# Fitting a minibinder to a Dyella phasin

The surface covered by the binder is mostly helical, with leucines, phenylalanines and alanines interspersed among polar and charged side chains. It belongs to a phasin family protein from Dyella, and the sequence shown may be a single domain. The binder has 67 residues and meets this surface with two helices.

Target sequence: MTKSQAAAPNGNIQAMSELARQSLTAMSGAYAAWLQDAGKVQAETVRFLNERFEKDMDLLTQFAHCRRPEEIAALQSKAFAALVSDYARESQTLFGLLGSLSTHGIERIQKLAVPPSPR

Starting binder: MKEEEEEEEEDDEDDDLKDAIVSALAKAYQKAHKELKKNPGDPGVPFRIFILYLLLQFIFRLIKLSS

Modelled complex:
């Protein structure tokens, strides 16, 4: 006997139970995939903050060795330019990740919504 | 060689003040870095690191003007 025949005479309840199970499985899968994509944003943020930490500590070390005002002024100008450049690049990186996250979310929602019976 | 800090330039009081400022800022950055490791999703950590950078830039200006 095949599994497809196990509940054929009273299939309405079995069919509704299977649809509910399939829907919960699909929703759980979509949520888990969304969490994985969101984790990419968090990981990138942590990577960027570690990069800034290292650069700021290096800046403090260089500042400690400056003896003349012109050395301090040059160091400050270089550090500020690097800060602006790093934050601008990071903003572009994060916007790319958020755009990818939105695209993947839309595709998952569209896959879930493809078989609605609008009539 | 942890007690080998005489490698630093501490010949006058301006150097002593600068060393104290550098030490305090380094401790604050290290504390923020430790908090990043404990709570990577805490939005306060990015904000604190940025404020420390601004404070460092302000201190650069103060020391430059006093020199």
């Amino acid at each position: 006997m095949t599994k497809s025949q196990a509940a054929a005479p009273n299939g309405n309840i079995q069919a509704m139970s299977e649809l509910a199970r399939q829907s919960l499985t699909a929703m759980s899968g979509a949520y888990a995939a969304w969490l994985q994509d969101a984790g990419k944003v968090q990981a990138e943020t942590v990577r960027f903050l570690n990069e800034r930490f290292e650069k700021d500590m290096d800046l403090l070390t260089q500042f400690a060795h400056c003896r003349r005002p012109e050395e301090i002024a040059a160091l400050q100008s270089k550090a500020f330019a690097a800060l602006v450049s790093d934050y601008a690049r990071e903003s572009q990186t994060l916007f790319g990740l958020l755009g990818s996250l939105s695209t993947h979310g839309i595709e998952r929602i569209q896959k879930l919504a493809v078989p609605p019976s609008p009539r | 060689m942890k007690e080998e800090e005489e490698e630093e330039e501490e010949d006058d009081e301006d150097d002593d003040l600068k060393d104290a400022i550098v030490s305090a800022l380094a401790k604050a950055y290290q504390k923020a870095h430790k908090e990043l490791k404990k709570n990577p999703g805490d939005p306060g950590v990015p904000f604190r690191i940025f404020i420390l950078y601004l404070l460092l830039q302000f201190i650069f200006r103060l020391i430059k003007l006093s020199s």

All structures and binding changes here are computed, and none is confirmed by experiment. Each mutant is made from the best design so far and compared with it.

## 1. Y29D

Problem: What happens when Y29D puts a short, acidic side chain on the binder's first helix?

Solution: The substitution is predicted to be harmful. Y29 lies against the target's F53, D56, M57 and L60 and hydrogen-bonds to D56, while the mutant cannot be placed reliably. Aspartate probably covers too little nonpolar surface, and its charge may repel D56. Tyrosine stays.

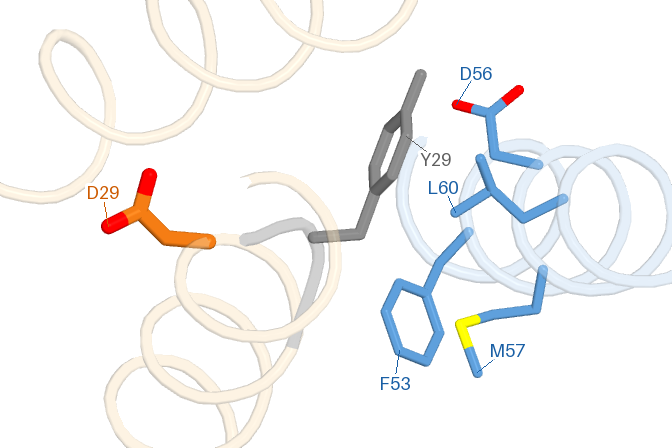
Y29D beside target F53, D56, M57 and L60, with the old side chain in gray, the new one in orange and target residues in blue. In every panel, a dashed line is a polar contact in that particular model; a bond that most other predictions lack is treated as absent in the text.

## 2. Y53H

Problem: How does Y53H, a smaller and more polar ring on the second helix, affect binding?

Solution: It is predicted to be very helpful. Tyrosine touches the target's L83 and hydrogen-bonds to the backbone of A79 and F80. Histidine keeps L83, adds contact with R52 and Y87, and hydrogen-bonds to D56 and Y87 instead. Its ring can both donate and accept hydrogen bonds, which may suit these polar neighbors. Other contacts shift too, including the loss of binder Y29's hydrogen bond to D56, so the gain may not be purely local. Y53H is carried forward.

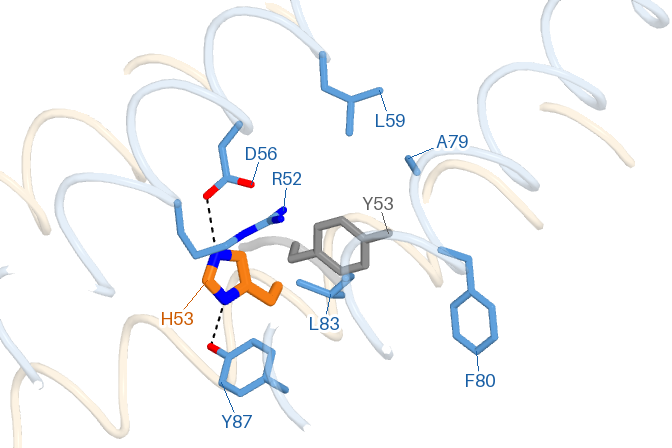
Y53H with target R52, D56, L59, A79, F80, L83 and Y87.

## 3. P46Q

Problem: Early in the second helix, P46Q exchanges a rigid ring for a flexible amide. What follows?

Solution: The change is predicted to be very harmful. Proline rests on the target's T45 and L49, and with glutamine no dependable binding arrangement emerges. Proline may offer a compact nonpolar surface while also shaping the start of the helix. It is retained.

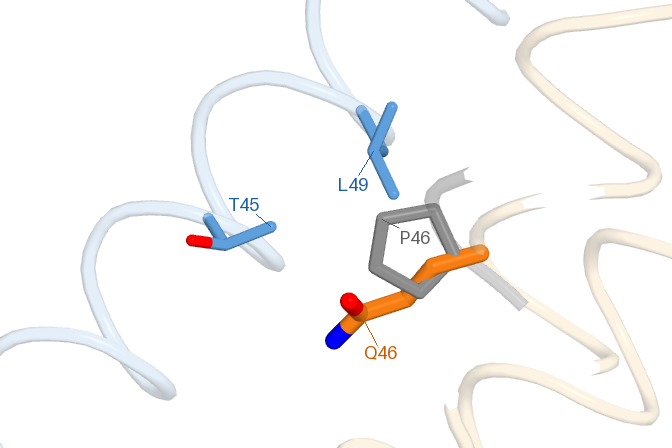
P46Q near target T45 and L49.

## 4. F60L

Problem: What comes of F60L, which trades an aromatic side chain for an aliphatic one on the second helix?

Solution: Leucine is predicted to be helpful. Both residues touch the target's L59, F63 and Q76, and binder Y29 takes over from Q30 in contacting target M57. The unchanged partners at position 60 do not explain the gain, though leucine may fit among them more comfortably. F60L joins Y53H in the best design so far.

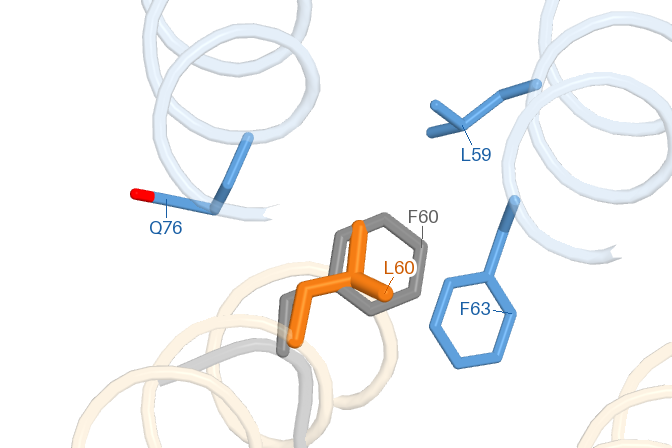
F60L among target L59, F63 and Q76.

## 5. F50W

Problem: F50W enlarges an aromatic side chain on the second helix. How does the mutant fare?

Solution: The modelled effect is strongly harmful. Phenylalanine leans on the target's Y87, whereas the tryptophan mutant has no trustworthy placement. The larger ring system may not fit here, although no clash can be pinpointed. F50 remains.

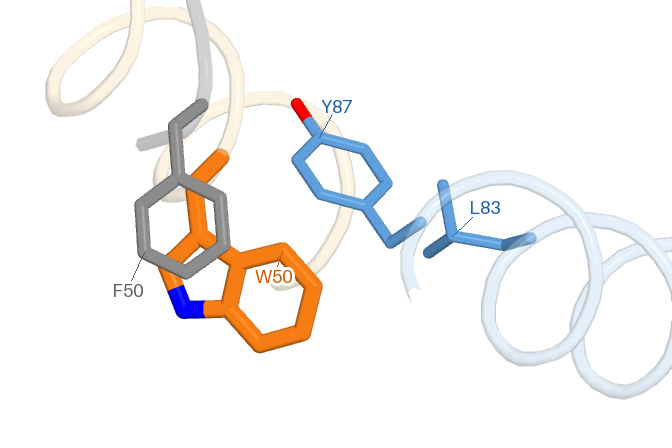
F50W alongside target L83 and Y87.

## 6. L25F

Problem: What does a ring introduced by L25F do on the first helix?

Solution: It is predicted to be harmful. Either side chain contacts the target's L60, so the differences lie elsewhere. Binder I21 gains target F63, but P46 loses T45, and H53 loses both its contact with R52 and its hydrogen bond to Y87, despite now pressing on D56. The extra bulk may nudge the binder out of its favored seating. Leucine is kept.

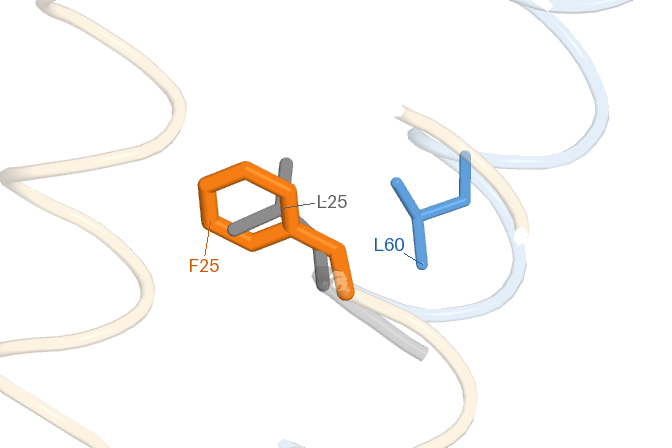
L25F next to target L60.

## 7. L60V

Problem: How does the binder respond when L60V shortens a nonpolar side chain on its second helix?

Solution: Valine is predicted to be very harmful. Leucine reaches the target's L59, F63 and Q76, but the mutant's position on the target is uncertain. Valine may be too short to fill this space, and branching next to the backbone suits helices less well. The binder keeps L60.

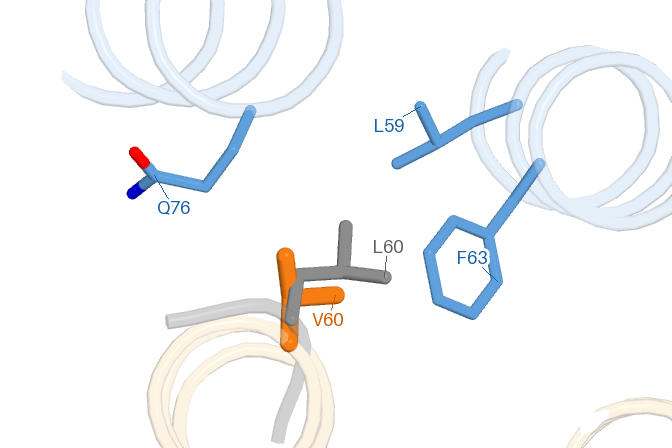
L60V with target L59, F63 and Q76.

## 8. Y29Q

Problem: Y29Q offers a neutral amide on the first helix. What is its effect?

Solution: This substitution is predicted to be severely harmful. In the best design so far, Y29 covers the target's F53, D56 and M57 and again hydrogen-bonds to D56. Glutamine yields no convincing complex. Since it is uncharged, repulsion cannot explain the setbacks of both aspartate and glutamine, and the missing ring is a likelier shared cause. Y29 stays.

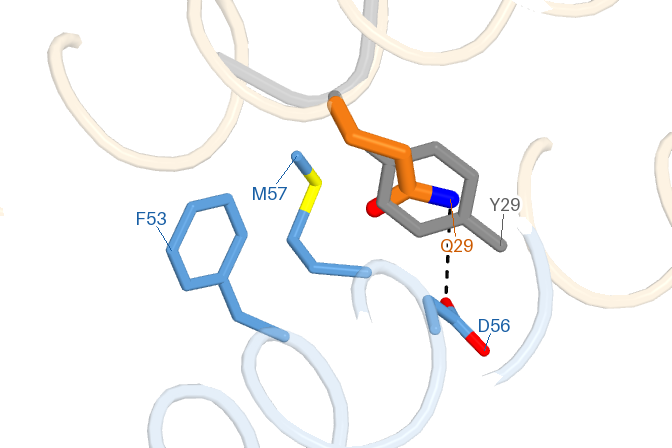
Y29Q facing target F53, D56 and M57.

## 9. K64V

Problem: Near the end of the second helix, what results from replacing a long, charged side chain through K64V?

Solution: The computed effect is helpful. Lysine touches the target's A73, and valine reaches I72 as well. A compact nonpolar group probably suits this hydrophobic patch better than a flexible, charged one. The gain comes even though binder H53 loses its hydrogen bond to target D56. K64V is carried forward.

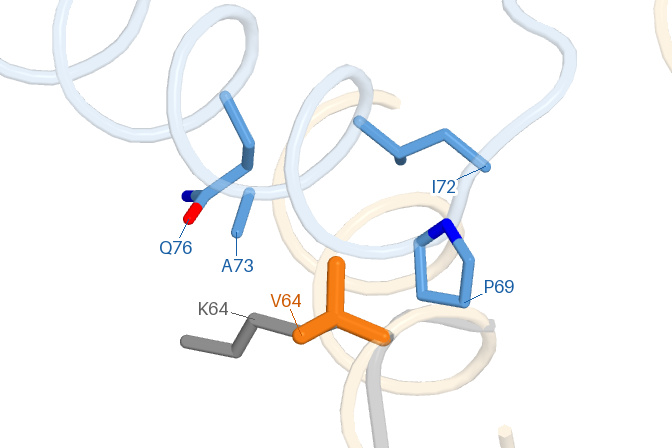
K64V near target P69, I72, A73 and Q76.

## 10. Q57L

Problem: What happens when Q57L makes the middle of the second helix more hydrophobic?

Solution: The change is predicted to be very harmful. Glutamine lies against the target's A79 and F80 and hydrogen-bonds to Q76 and the F80 backbone. Leucine keeps that packing and adds L83, but cannot make those hydrogen bonds. Binder Y29 also loses its bond to target D56, and binder L60 loses target L59. The amide probably helps position the helix in a way that extra nonpolar contact cannot. Q57 is retained.

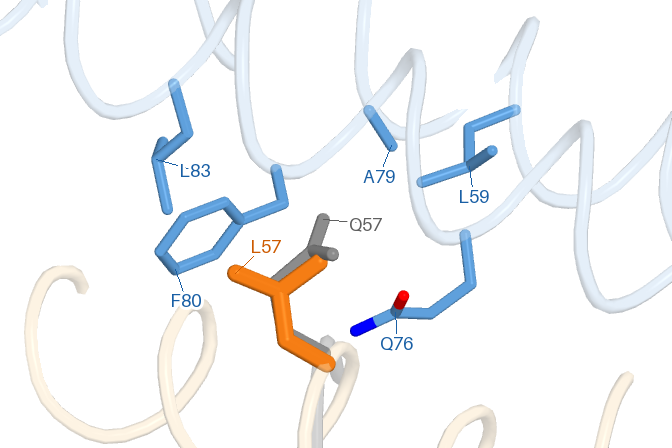
Q57L with target L59, Q76, A79, F80 and L83.

## 11. V22W

Problem: V22W places a much larger side chain on the first helix. How is it received?

Solution: Tryptophan is predicted to be highly harmful. Valine sits against the target's F63, while tryptophan gives up that contact and meets L60 instead. The ring system seems too big for valine's place. Valine stays.

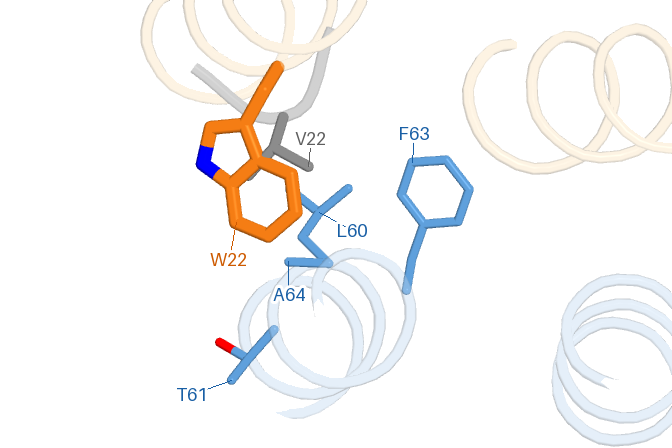
V22W beside target L60, T61, F63 and A64.

## 12. L60N

Problem: What is the effect of L60N, a polar replacement of roughly similar size on the second helix?

Solution: It is predicted to be very harmful. Leucine's packing against the target's L59, F63 and Q76 gives way to contacts with I72 and A73 and a hydrogen bond from the binder's backbone to Q76. Binder V22 also leaves target F63, and Y29 loses M57 and its bond to D56. The binder appears to shift, perhaps because an amide is poorly suited to leucine's hydrophobic surroundings. Leucine remains.

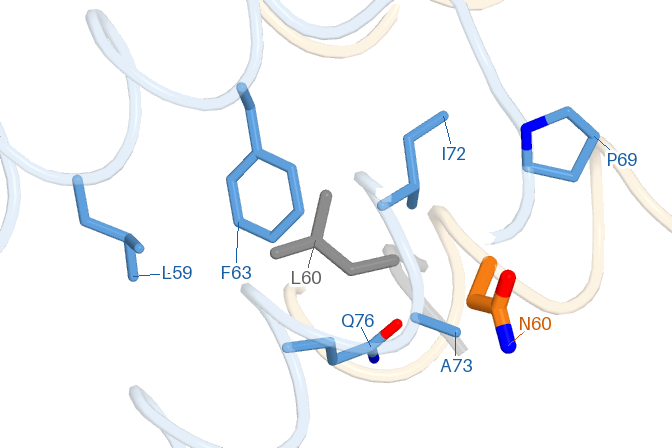
L60N among target L59, F63, P69, I72, A73 and Q76.

## 13. H33I

Problem: On the first helix, H33I swaps a polar ring for a branched hydrocarbon. What changes?

Solution: The swap is predicted to be harmless, with no clear gain. Histidine hydrogen-bonds to the target's N50 and touches F53, while isoleucine rests against both. Packing may make up for the hydrogen bond, or that bond may contribute little. H33 is kept.

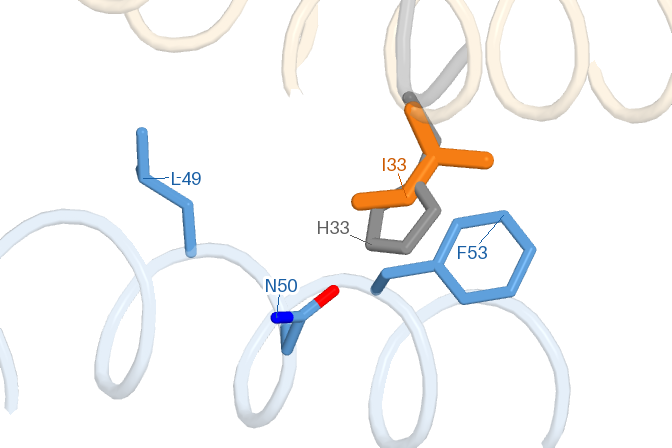
H33I near target L49, N50 and F53.

## 14. V64A

Problem: How does trimming the end of the second helix with V64A play out?

Solution: Alanine is predicted to be harmless, faring about as well as valine. It still meets the target's I72 and A73, and binder Q57 adds contact with L83. This suggests that valine's advantage over lysine comes from being small and nonpolar rather than from its exact shape. V64 stays.

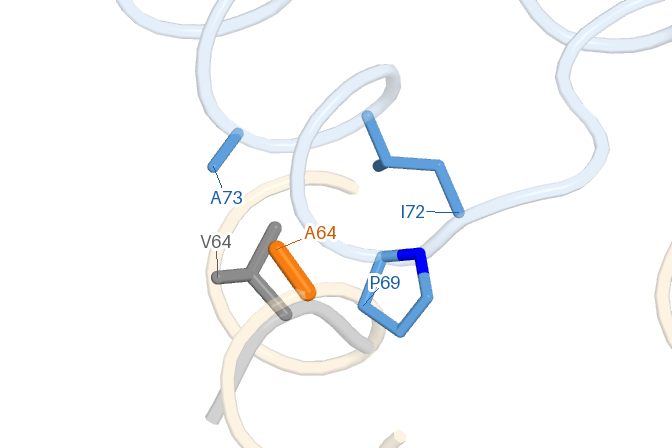
V64A with target P69, I72 and A73.

## 15. Y29F

Problem: What follows when Y29F removes just a hydroxyl from the first helix?

Solution: The modelled effect is essentially neutral. Phenylalanine still covers the target's F53, D56 and M57, without hydrogen-bonding to D56. Binder H53 picks up a bond to D56, while Q57 loses A79 and its bond to the F80 backbone. Taken with the aspartate and glutamine mutants, this points to the ring as the important part. Tyrosine is retained.

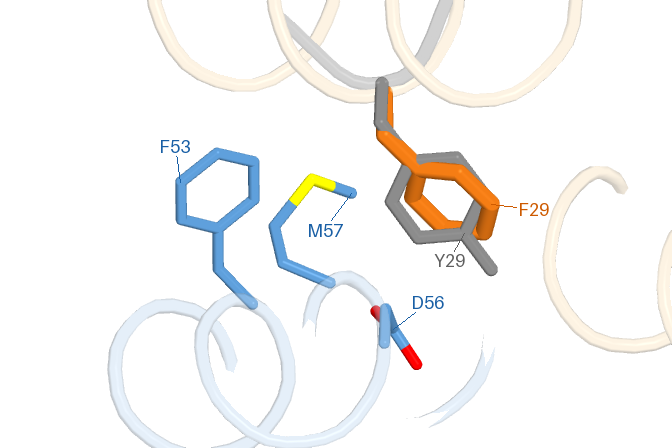
Y29F against target F53, D56 and M57.

## 16. D11E

Problem: D11E lengthens an acidic side chain early in the first helix. What does it do?

Solution: It is predicted to be harmless and brings no evident benefit. Neither residue makes lasting contact with the target, which probably explains the indifference. D11 stays.

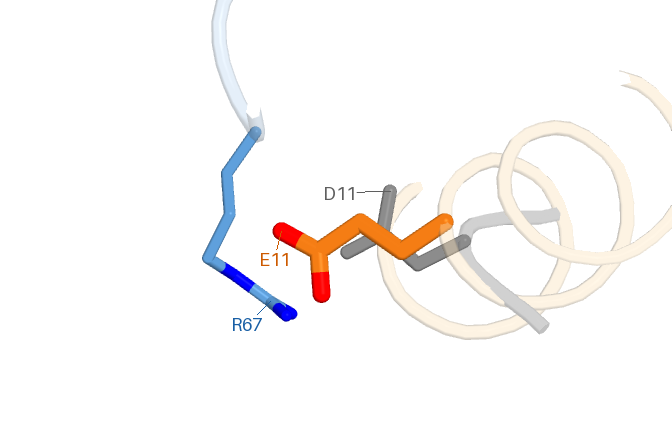
D11E shown with target R67.

## What this target wants from a binder

The best design overall combines Y53H, F60L and K64V. It is predicted to bind far better than the starting binder, with a confidently modelled interface.

Final binder: MKEEEEEEEEDDEDDDLKDAIVSALAKAYQKAHKELKKNPGDPGVPFRIFILHLLLQFILRLIVLSS

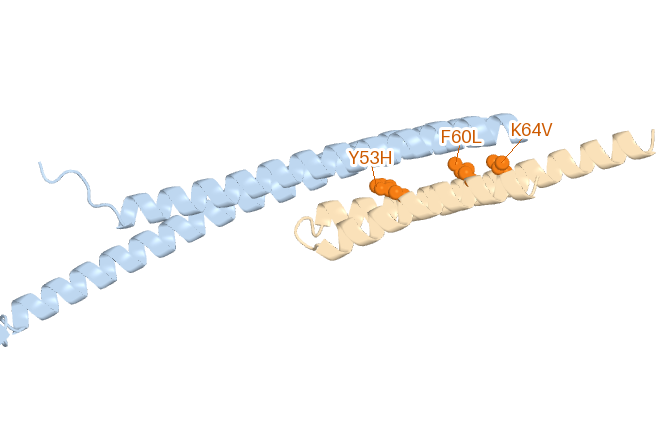
The final complex, with the target in pale blue, the binder in pale orange and side chains that differ from the start as orange spheres.

On the binder's first helix, the predictions favor an aromatic ring at 29, either tyrosine or phenylalanine, over the target's F53, D56 and M57. They prefer modest nonpolar side chains at 22 and 25, where valine meets target F63 and leucine meets target L60. Position 33 accepts histidine or isoleucine.

On the second helix, they favor proline at 46 against target T45 and L49, and phenylalanine at 50 against Y87. Polar groups suit 53 and 57: histidine beside target R52, L83 and Y87, and glutamine bonding to Q76 and the F80 backbone. Leucine is the best residue tried at 60, facing target L59 and F63, and valine or alanine suits 64, facing I72 and A73.

The predictions argue against larger rings at 22, 25 and 50, aspartate or glutamine at 29, glutamine at 46, leucine at 57, and valine or asparagine at 60. Overall, they favor closely sized nonpolar side chains, with hydrogen-bonding groups kept where the second helix meets polar partners.